Researcher: The target is a bacterial DUF5615 domain-containing protein, with this sequence: MKILVDVGVSKMVEEWLARQRFDVKAVRDLNPSMADFDILALAVTEERLVITMDKDFGEMIVRSGLPHAGVLLLRLEDATSAEKVVVVQHIFASYLDVLPGHYCVYQRGRLRVRGLPGSAN

The starting design is a 63-residue minibinder: NRPDLSLLSPAERKRYGRRLLVRLYDALQAEHGREAAGMGYVEKFRRFMAFVPRKLAEEAAAQ

Folding the sequences together gives this model.
């Protein structure tokens, strides 16, 4: 699986994913001021799951139906970097097969997948 | 009515860029959305990248 990690997530998440031998790119390493169009363009052209904590980025994609290779939005209140790693570990252990090509939101211990039967939005 | 980007904060420029992206993609869908039926997401985005400069030139000419 190929992954693009947005700046606001955490370096610890980036490092954990790389240790799992995923193909990881981090916006932090490429250009921390990267525009959302360029983030999306990179993710689509390279077929990368985007991991982000930016609700407005996720809302942009959903509202407009923009093409994507998968988006995982983490909506975590006051999470430490270590807590973010634990959440990502849980999501990847439990839901890995669902992430590609889907818009997913993790909030309050639940992963919601847009457009699947029985999913809550 | 494009704002002078040099007068915007980094946060304001990001918000402007997001709104512009959404507006341009909505315009693509209004003009060509039925043609995209059955396309994969890479081809849909490639068409969007080609659409953006054309649409912006049309809007500039109409001002």
């Amino acid at each position: 699986m190929k992954i693009l990690v947005d700046v606001g997530v955490s370096k610890m998440v980036e490092e954990w994913l790389a240790r799992q031998r995923f193909d990881v790119k981090a916006v932090r390493d490429l250009n921390p001021s990267m525009a959302d169009f360029d983030i999306l363009a990179l993710a689509v052209t390279e077929e990368r799951l985007v991991i982000t904590m930016d609700k407005d980025f996720g809302e942009m994609i959903v509202r407009s139906g923009l093409p994507h290779a998968g988006v995982l939005l983490l909506r975590l209140e006051d999470a430490t970097s270590a807590e973010k790693v634990v959440v990502v570990q849980h999501i990847f252990a439990s839901y890995l097969d669902v992430l590609p090509g889907h818009y997913c939101v993790y909030q309050r211990g639940r992963l919601r997948v847009r457009g699947l039967p029985g999913s809550a939005n | 009515n494009r704002p002078d980007l040099s007068l915007l904060s980094p946060a304001e420029r990001k918000r402007y860029g997001r709104r512009l992206l959404v507006r341009l993609y909505d315009a693509l869908q209004a003009e060509h959305g039925r043609e995209a039926a059955g396309m994969g997401y890479v081809e849909k985005f490639r068409r969007f990248m080609a659409f953006v400069p054309r649409k912006l030139a049309e809007e500039a000419a109409a001002q």

What is the site like?

Modeller: The target's helices contribute nonpolar Phe37, Leu40, Ala41, Val44, Phe57 and Met60, acidic Asp36 and Asp56, and polar Thr45 and Ser64. Its loops add Glu47, Asp54 and the stretch Gly65, Leu66, Pro67 and His68. All structures and outcomes here are computational predictions, with no experimental measurements behind them.

Researcher: The first trial puts leucine in place of Phe45, in the binder's second helix. Can that be regarded as beneficial for engaging the target?

Modeller: The starting design has no reliable placement on the target, so its Phe45 has no contacts to describe. The substitution is predicted to be detrimental, and the placement stays uncertain. Leucine keeps the position nonpolar but offers less surface, which may matter.

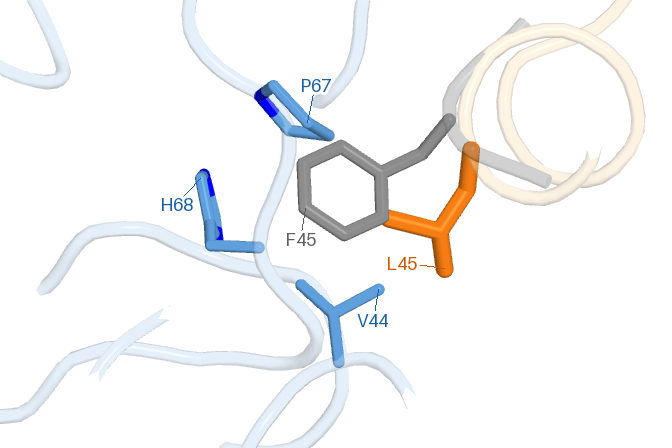
Leucine (orange) in place of the binder's Phe45 (gray), with target Val44, Pro67 and His68 in blue and the old binder laid onto the new pose. Each close-up shows one of several predicted models, with close polar atoms joined by dashes; the discussion ignores those that don't recur across predictions.

Researcher: Is arginine in place of Tyr41, in the same binder helix, an upgrade?

Modeller: No, a predicted downgrade. An aromatic ring gives way to a flexible, positively charged chain, but neither version docks clearly enough to show why that costs anything.

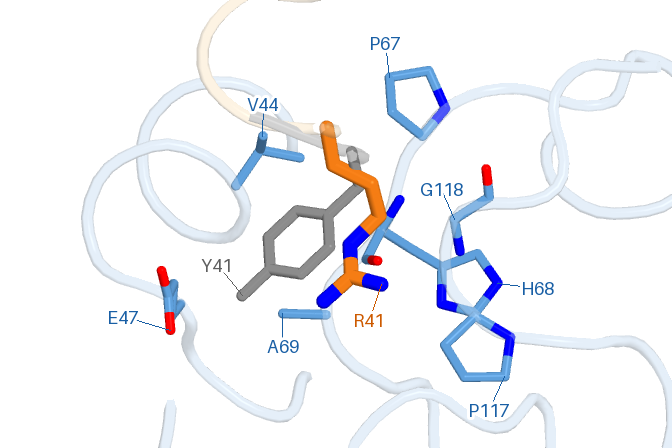
Arginine in place of the binder's Tyr41, with target Val44, Glu47, Pro67 and His68.

Researcher: Before I order lysine in place of Arg18, in the binder's first helix, does it hurt binding?

Modeller: Yes, predicted binding suffers, and the pose is still unresolved. Both side chains are positive, so charge alone is probably not all that arginine supplies.

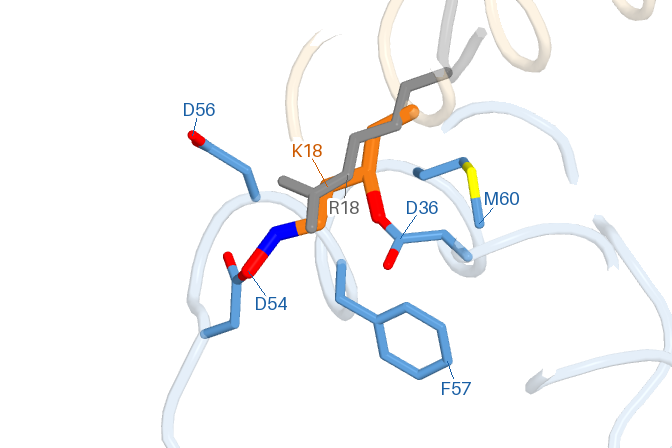
Lysine in place of the binder's Arg18, with target Asp36, Asp54 and Asp56.

Researcher: True or false: phenylalanine in place of Tyr25, also in the binder's first helix, would favor binding.

Modeller: False; it is expected to disfavor binding. Only the hydroxyl is removed, though without a dependable pose I cannot assign that group a partner.

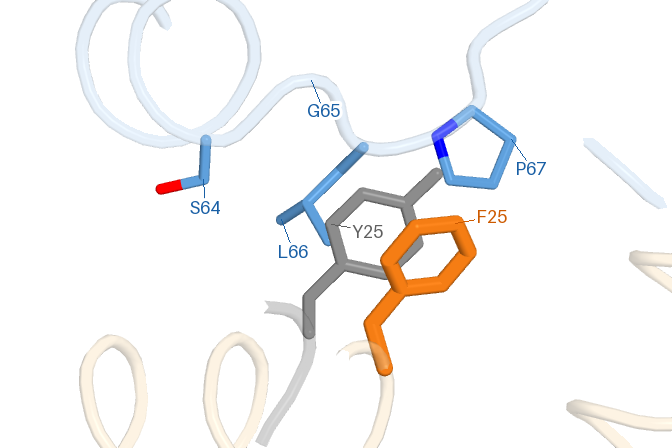
Phenylalanine in place of the binder's Tyr25, with target Ser64, Gly65, Leu66 and Pro67.

Researcher: Can alanine in place of the binder's Arg18 be considered beneficial?

Modeller: No, it is computed to be detrimental. No trustworthy interface emerges. Alanine suits a helix but gives up both charge and reach, and either loss could be responsible.

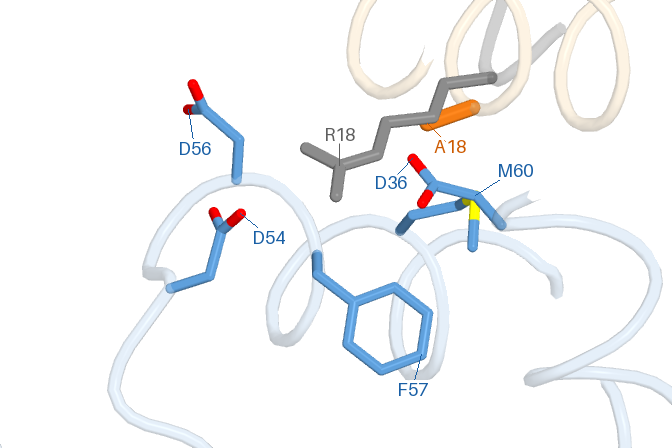
Alanine in place of the binder's Arg18, with target Asp36, Asp54, Phe57 and Met60.

Researcher: Is tyrosine in place of the binder's Phe45 an upgrade?

Modeller: No, it is modelled as a downgrade, again with uncertain docking. The ring stays and gains a hydroxyl. Since leucine also loses, neither an aromatic ring nor nonpolar character seems sufficient here.

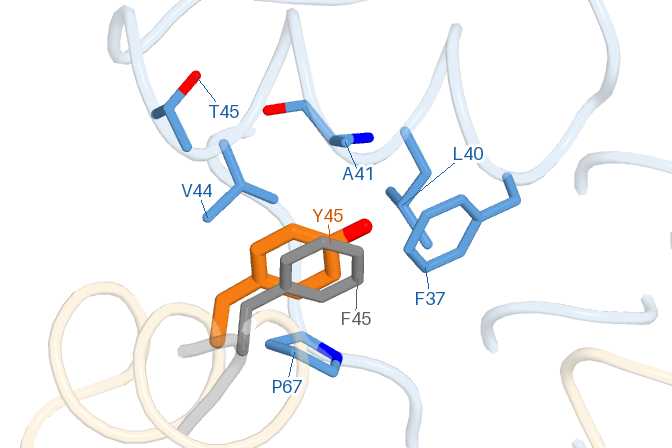
Tyrosine in place of the binder's Phe45, with target Phe37, Leu40, Ala41 and Val44.

Researcher: Suppose I order tyrosine in place of the binder's Arg18. Does that hurt?

Modeller: Yes, binding is predicted to suffer. There are no firm contacts to inspect, but aromatic bulk apparently cannot stand in for arginine's charged guanidinium group.

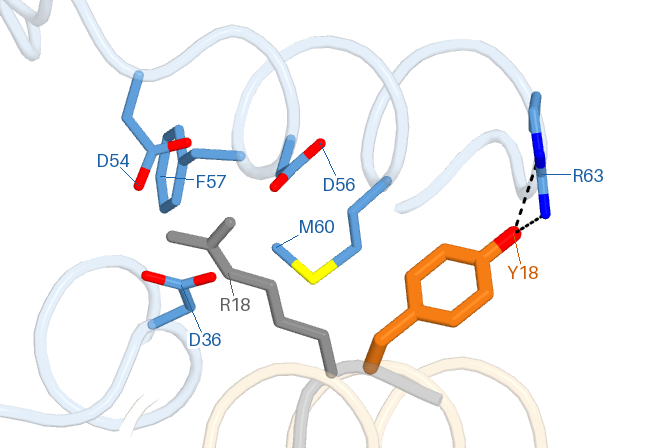
Tyrosine in place of the binder's Arg18, with target Asp36, Asp54, Phe57 and Arg63.

Researcher: True or false: valine in place of Phe48, in the binder's second helix, would favor binding.

Modeller: False; the prediction goes against it. Valine is smaller, and its branching near the backbone suits helices poorly. Either might contribute, though the binding geometry remains unsettled.

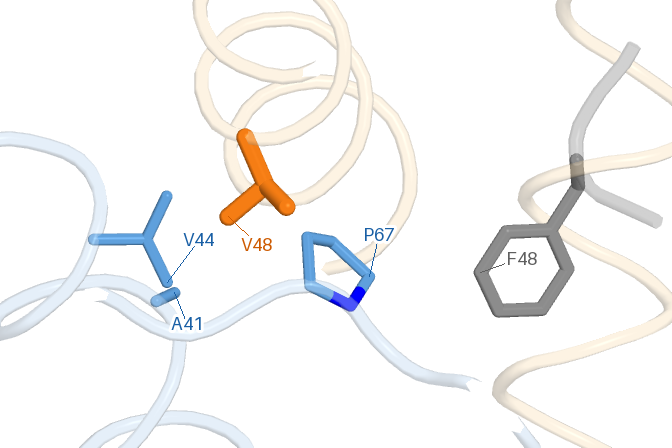
Valine in place of the binder's Phe48, with target Ala41, Val44 and Pro67 and the old binder overlaid on the new pose.

Researcher: Would methionine in place of the binder's Arg18 benefit engagement of the target?

Modeller: No, the computed effect is detrimental, and the binder still finds no clear position. Methionine is long and flexible but uncharged, which suggests that a long chain alone is not enough either.

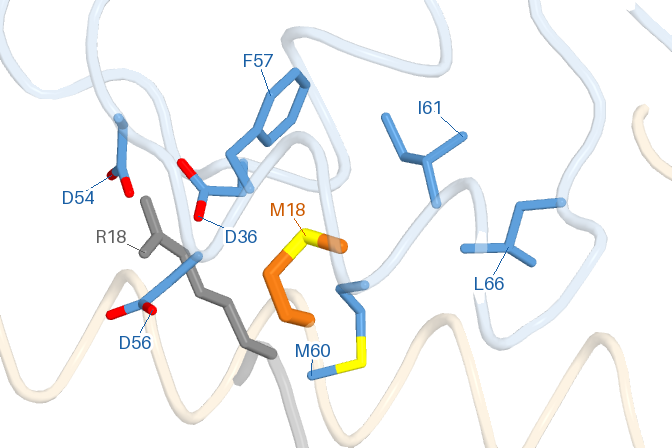
Methionine in place of the binder's Arg18, with target Asp36, Asp54, Phe57 and Met60.

Researcher: Does asparagine in place of the binder's Phe45 count as an upgrade?

Modeller: No, as a predicted downgrade. A short polar amide offers little nonpolar surface and tends to weaken helices, but no reliable pose backs either explanation.

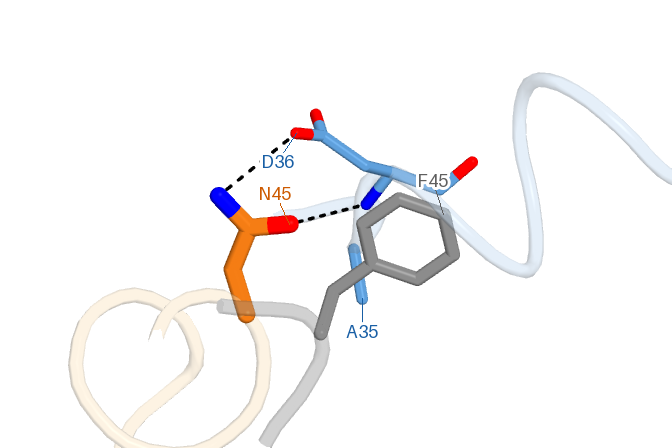
Asparagine in place of the binder's Phe45, with target Ala35 and Asp36 and the old binder superimposed on the new pose.

Researcher: Before isoleucine in place of the binder's Tyr25 goes on the order sheet, does it hurt binding?

Modeller: Yes, modelled binding suffers, so the starting sequence remains the best design so far. The docking is ambiguous, but a compact, branched side chain may be a poor replacement for a broad ring.

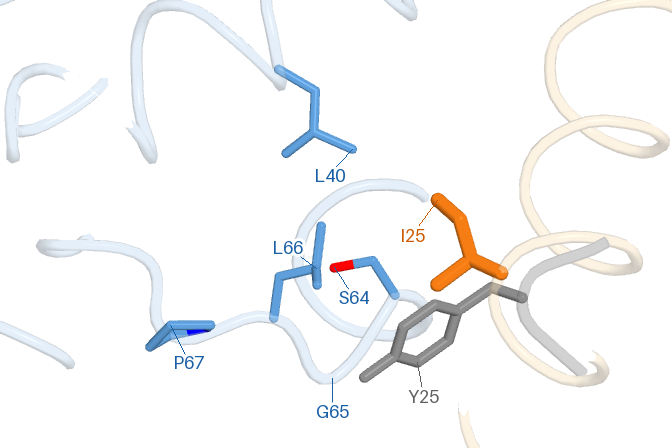
Isoleucine in place of the binder's Tyr25, with target Leu40, Ser64, Leu66 and Pro67.

Researcher: True or false: tryptophan in place of the binder's Tyr25, whose contacts are undefined, would favor binding.

Modeller: True, by prediction, and this becomes the best design so far. The binder now has a well-defined pose. Its Trp25 hydrogen-bonds to the backbone of target Ser64 and lies against Ser64, Gly65, Leu66 and Pro67. The indole combines a wide face with an NH donor, which plausibly explains the series: phenylalanine and isoleucine lack a side-chain donor, while tyrosine has a smaller ring and holds its donor elsewhere.

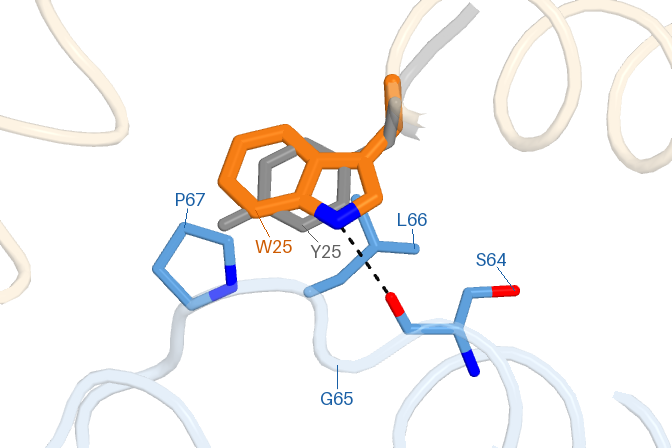
Tryptophan in place of the binder's Tyr25, with target Ser64, Gly65, Leu66 and Pro67.

Researcher: With Trp25 carried forward, the next trial puts proline in place of the binder's Tyr41. What does that tyrosine touch, and is this an upgrade?

Modeller: It rests against target Val44, His68 and Ala69. And yes, this is a large predicted upgrade, so it is kept. Pro41 only grazes target Val44, Pro67 and His68. Elsewhere, binder Lys14 switches its salt bridge from target Asp54 to Asp36, binder Arg18 loses its packing against target Asp36, and binder Leu21 leaves target Leu66.

Those contacts do not explain so large a gain. Proline restricts the backbone and may help set the second helix in a useful position. Since arginine here loses in the starting design, simply removing the ring is unlikely to be the reason.

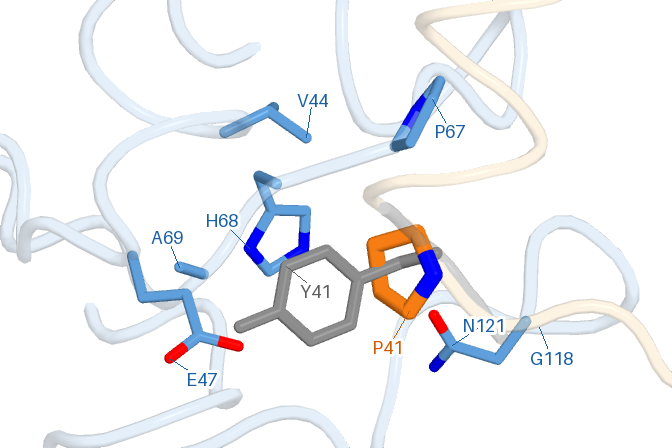
Proline in place of the binder's Tyr41, with target Val44, Pro67, His68 and Ala69.

Researcher: On the binder carrying Trp25 and Pro41, can methionine in place of Arg18 be regarded as beneficial?

Modeller: Here Arg18 forms salt bridges with target Asp36 and Asp54 and leans on Asp56, Phe57 and Met60. Replacing it is predicted to be highly detrimental, and the defined pose disappears. Methionine could supply nonpolar contact but cannot pair with the aspartates. Arginine's long reach and broad, charged tip probably let it span them, which would also fit the earlier losses with lysine, alanine and tyrosine.

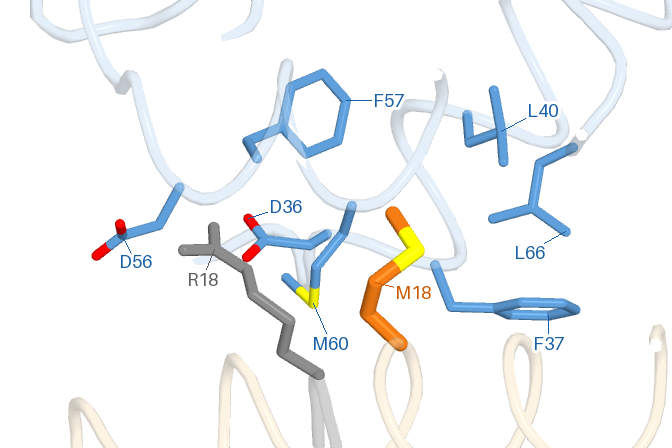
Methionine in place of the binder's Arg18, with target Asp36, Asp56, Phe57 and Met60.

Researcher: Before I order isoleucine in place of Lys44, in the binder's second helix, does it hurt binding?

Modeller: Lys44 makes only glancing contact with target Pro67. Predicted binding does suffer, so lysine stays. Ile44 brushes the same proline, and binder Lys14 regains a salt bridge with target Asp54, so the contacts leave the loss unexplained. A branched, nonpolar residue may be less suited to this helical position at the interface's edge.

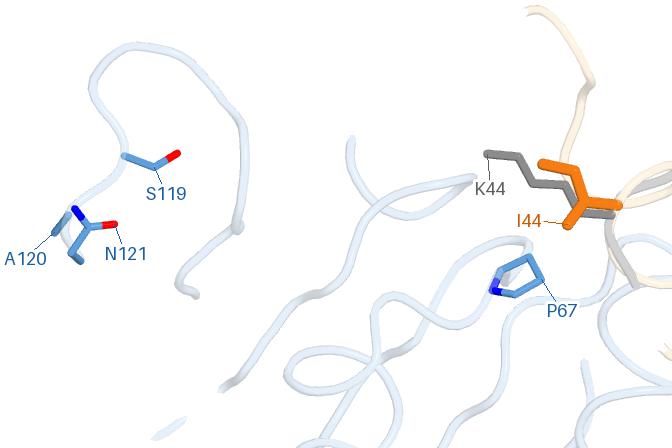
Isoleucine in place of the binder's Lys44, with target Pro67, Ser119, Ala120 and Asn121.

Researcher: True or false: relative to the best design so far, lysine in place of Leu21, in the binder's first helix, would favor binding.

Modeller: Leu21 sits against target Asp36, Phe37 and Met60. False; lysine is expected to disfavor binding strongly, and the binder can no longer be placed reliably. Despite the nearby aspartate, the likely problem is forcing a charge against the nonpolar phenylalanine and methionine.

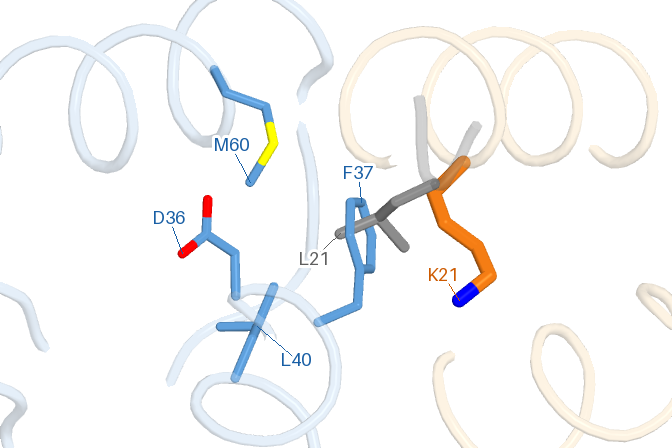
Lysine in place of the binder's Leu21, with target Asp36, Phe37, Leu40 and Met60.

Researcher: Can arginine in place of the binder's Leu21, among those same neighbors, be regarded as beneficial?

Modeller: No, it is computed to be severely detrimental, and the pose again becomes uncertain. Both positive side chains fare badly, which suggests that this position needs nonpolar packing more than a partner for target Asp36. Leucine stays.

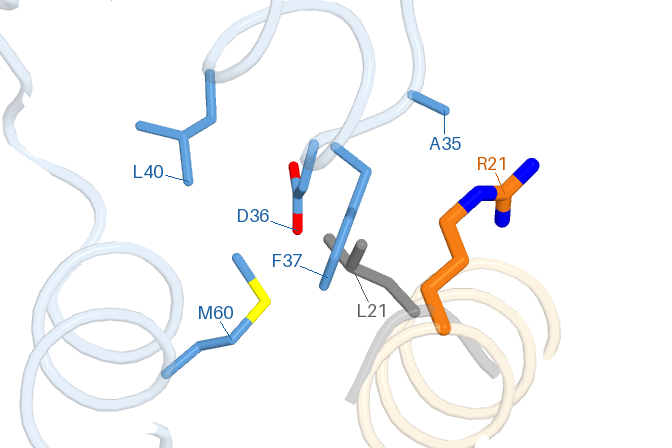
Arginine in place of the binder's Leu21, with target Asp36, Phe37, Leu40 and Met60.

Researcher: Is tyrosine in place of the binder's Lys44, which just skims target Pro67, an upgrade?

Modeller: No, a large predicted downgrade. Tyr44 finds no consistent contact with the target, and the neighboring binder Phe45 loses its contact with target Phe37. The ring may disturb how the second helix sits. Together with isoleucine, this suggests that a flexible, charged side chain suits the position better than hydrophobic bulk.

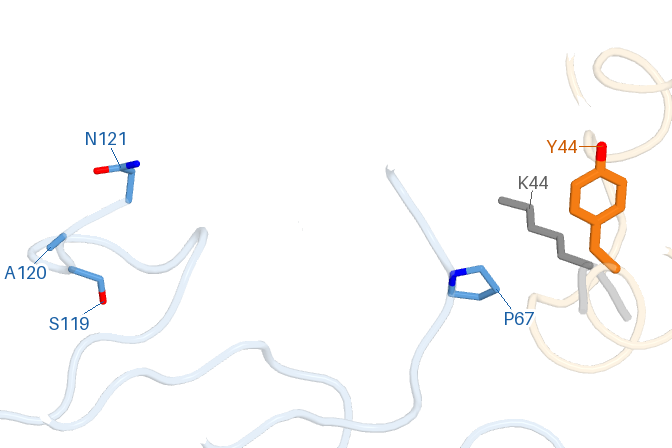
Tyrosine in place of the binder's Lys44, with target Pro67, Ser119, Ala120 and Asn121.

Researcher: If I order methionine in place of the binder's Phe45, does that hurt binding?

Modeller: Phe45 covers target Phe37, Leu40, Ala41, Val44 and Pro67. No, the substitution is actually predicted to help, and it is kept. Met45 retains those contacts except Phe37, while binder Met49 gains contact with target Ala41 and binder Lys14 gains a salt bridge with target Asp54. That bridge also appears in the losing Ile44 variant, so it is a doubtful explanation alone.

An unbranched, flexible, nonpolar chain may fit this patch better than rigid rings, branched leucine or polar asparagine. However, the leucine, tyrosine and asparagine trials use the starting design, so that comparison is indirect.

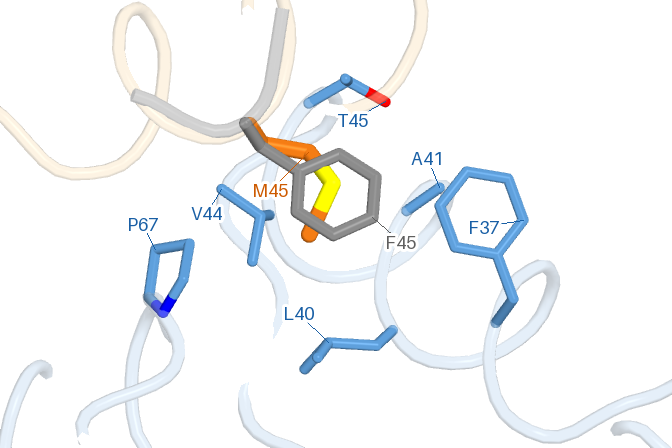
Methionine in place of the binder's Phe45, with target Phe37, Leu40, Ala41, Val44 and Pro67.

Researcher: Which design is best overall?

Modeller: The binder with tryptophan in place of Tyr25, proline in place of Tyr41 and methionine in place of Phe45. It ranks far above the start in the predictions and has a confidently modelled interface. Its sequence is: NRPDLSLLSPAERKRYGRRLLVRLWDALQAEHGREAAGMGPVEKMRRFMAFVPRKLAEEAAAQ

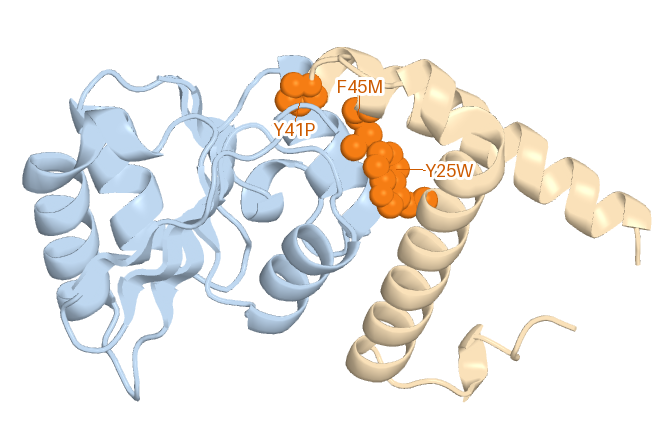
The whole final complex, with the target pale blue, the binder pale orange and the binder's Trp25, Pro41 and Met45 side chains as orange spheres.

Researcher: So what does this target want from a binder?

Modeller: On the binder's first helix, the predictions favor arginine at position 18, pairing with target Asp36 and Asp54 while lying along Phe57 and Met60. Binder Lys14 also pairs with target Asp54. They favor nonpolar leucine at 21, against target Phe37 and Met60, and tryptophan at 25, covering target Ser64 through Pro67 and hydrogen-bonding to the backbone.

On the second helix, they favor proline at 41, perhaps for backbone shape, lysine at 44 beside target Pro67, and pliable methionine at 45 over target Leu40, Ala41 and Val44. Binder Phe48, Met49 and Val52 gather around target Phe37, though the latter two are never varied.

The predictions argue against replacing the binder's Arg18, even with lysine, putting positive charge at 21, using smaller side chains at 25 or 48, or placing hydrophobic bulk at 44. At 45, nonpolar character alone appears insufficient, and the side chain's shape probably has to fit as well.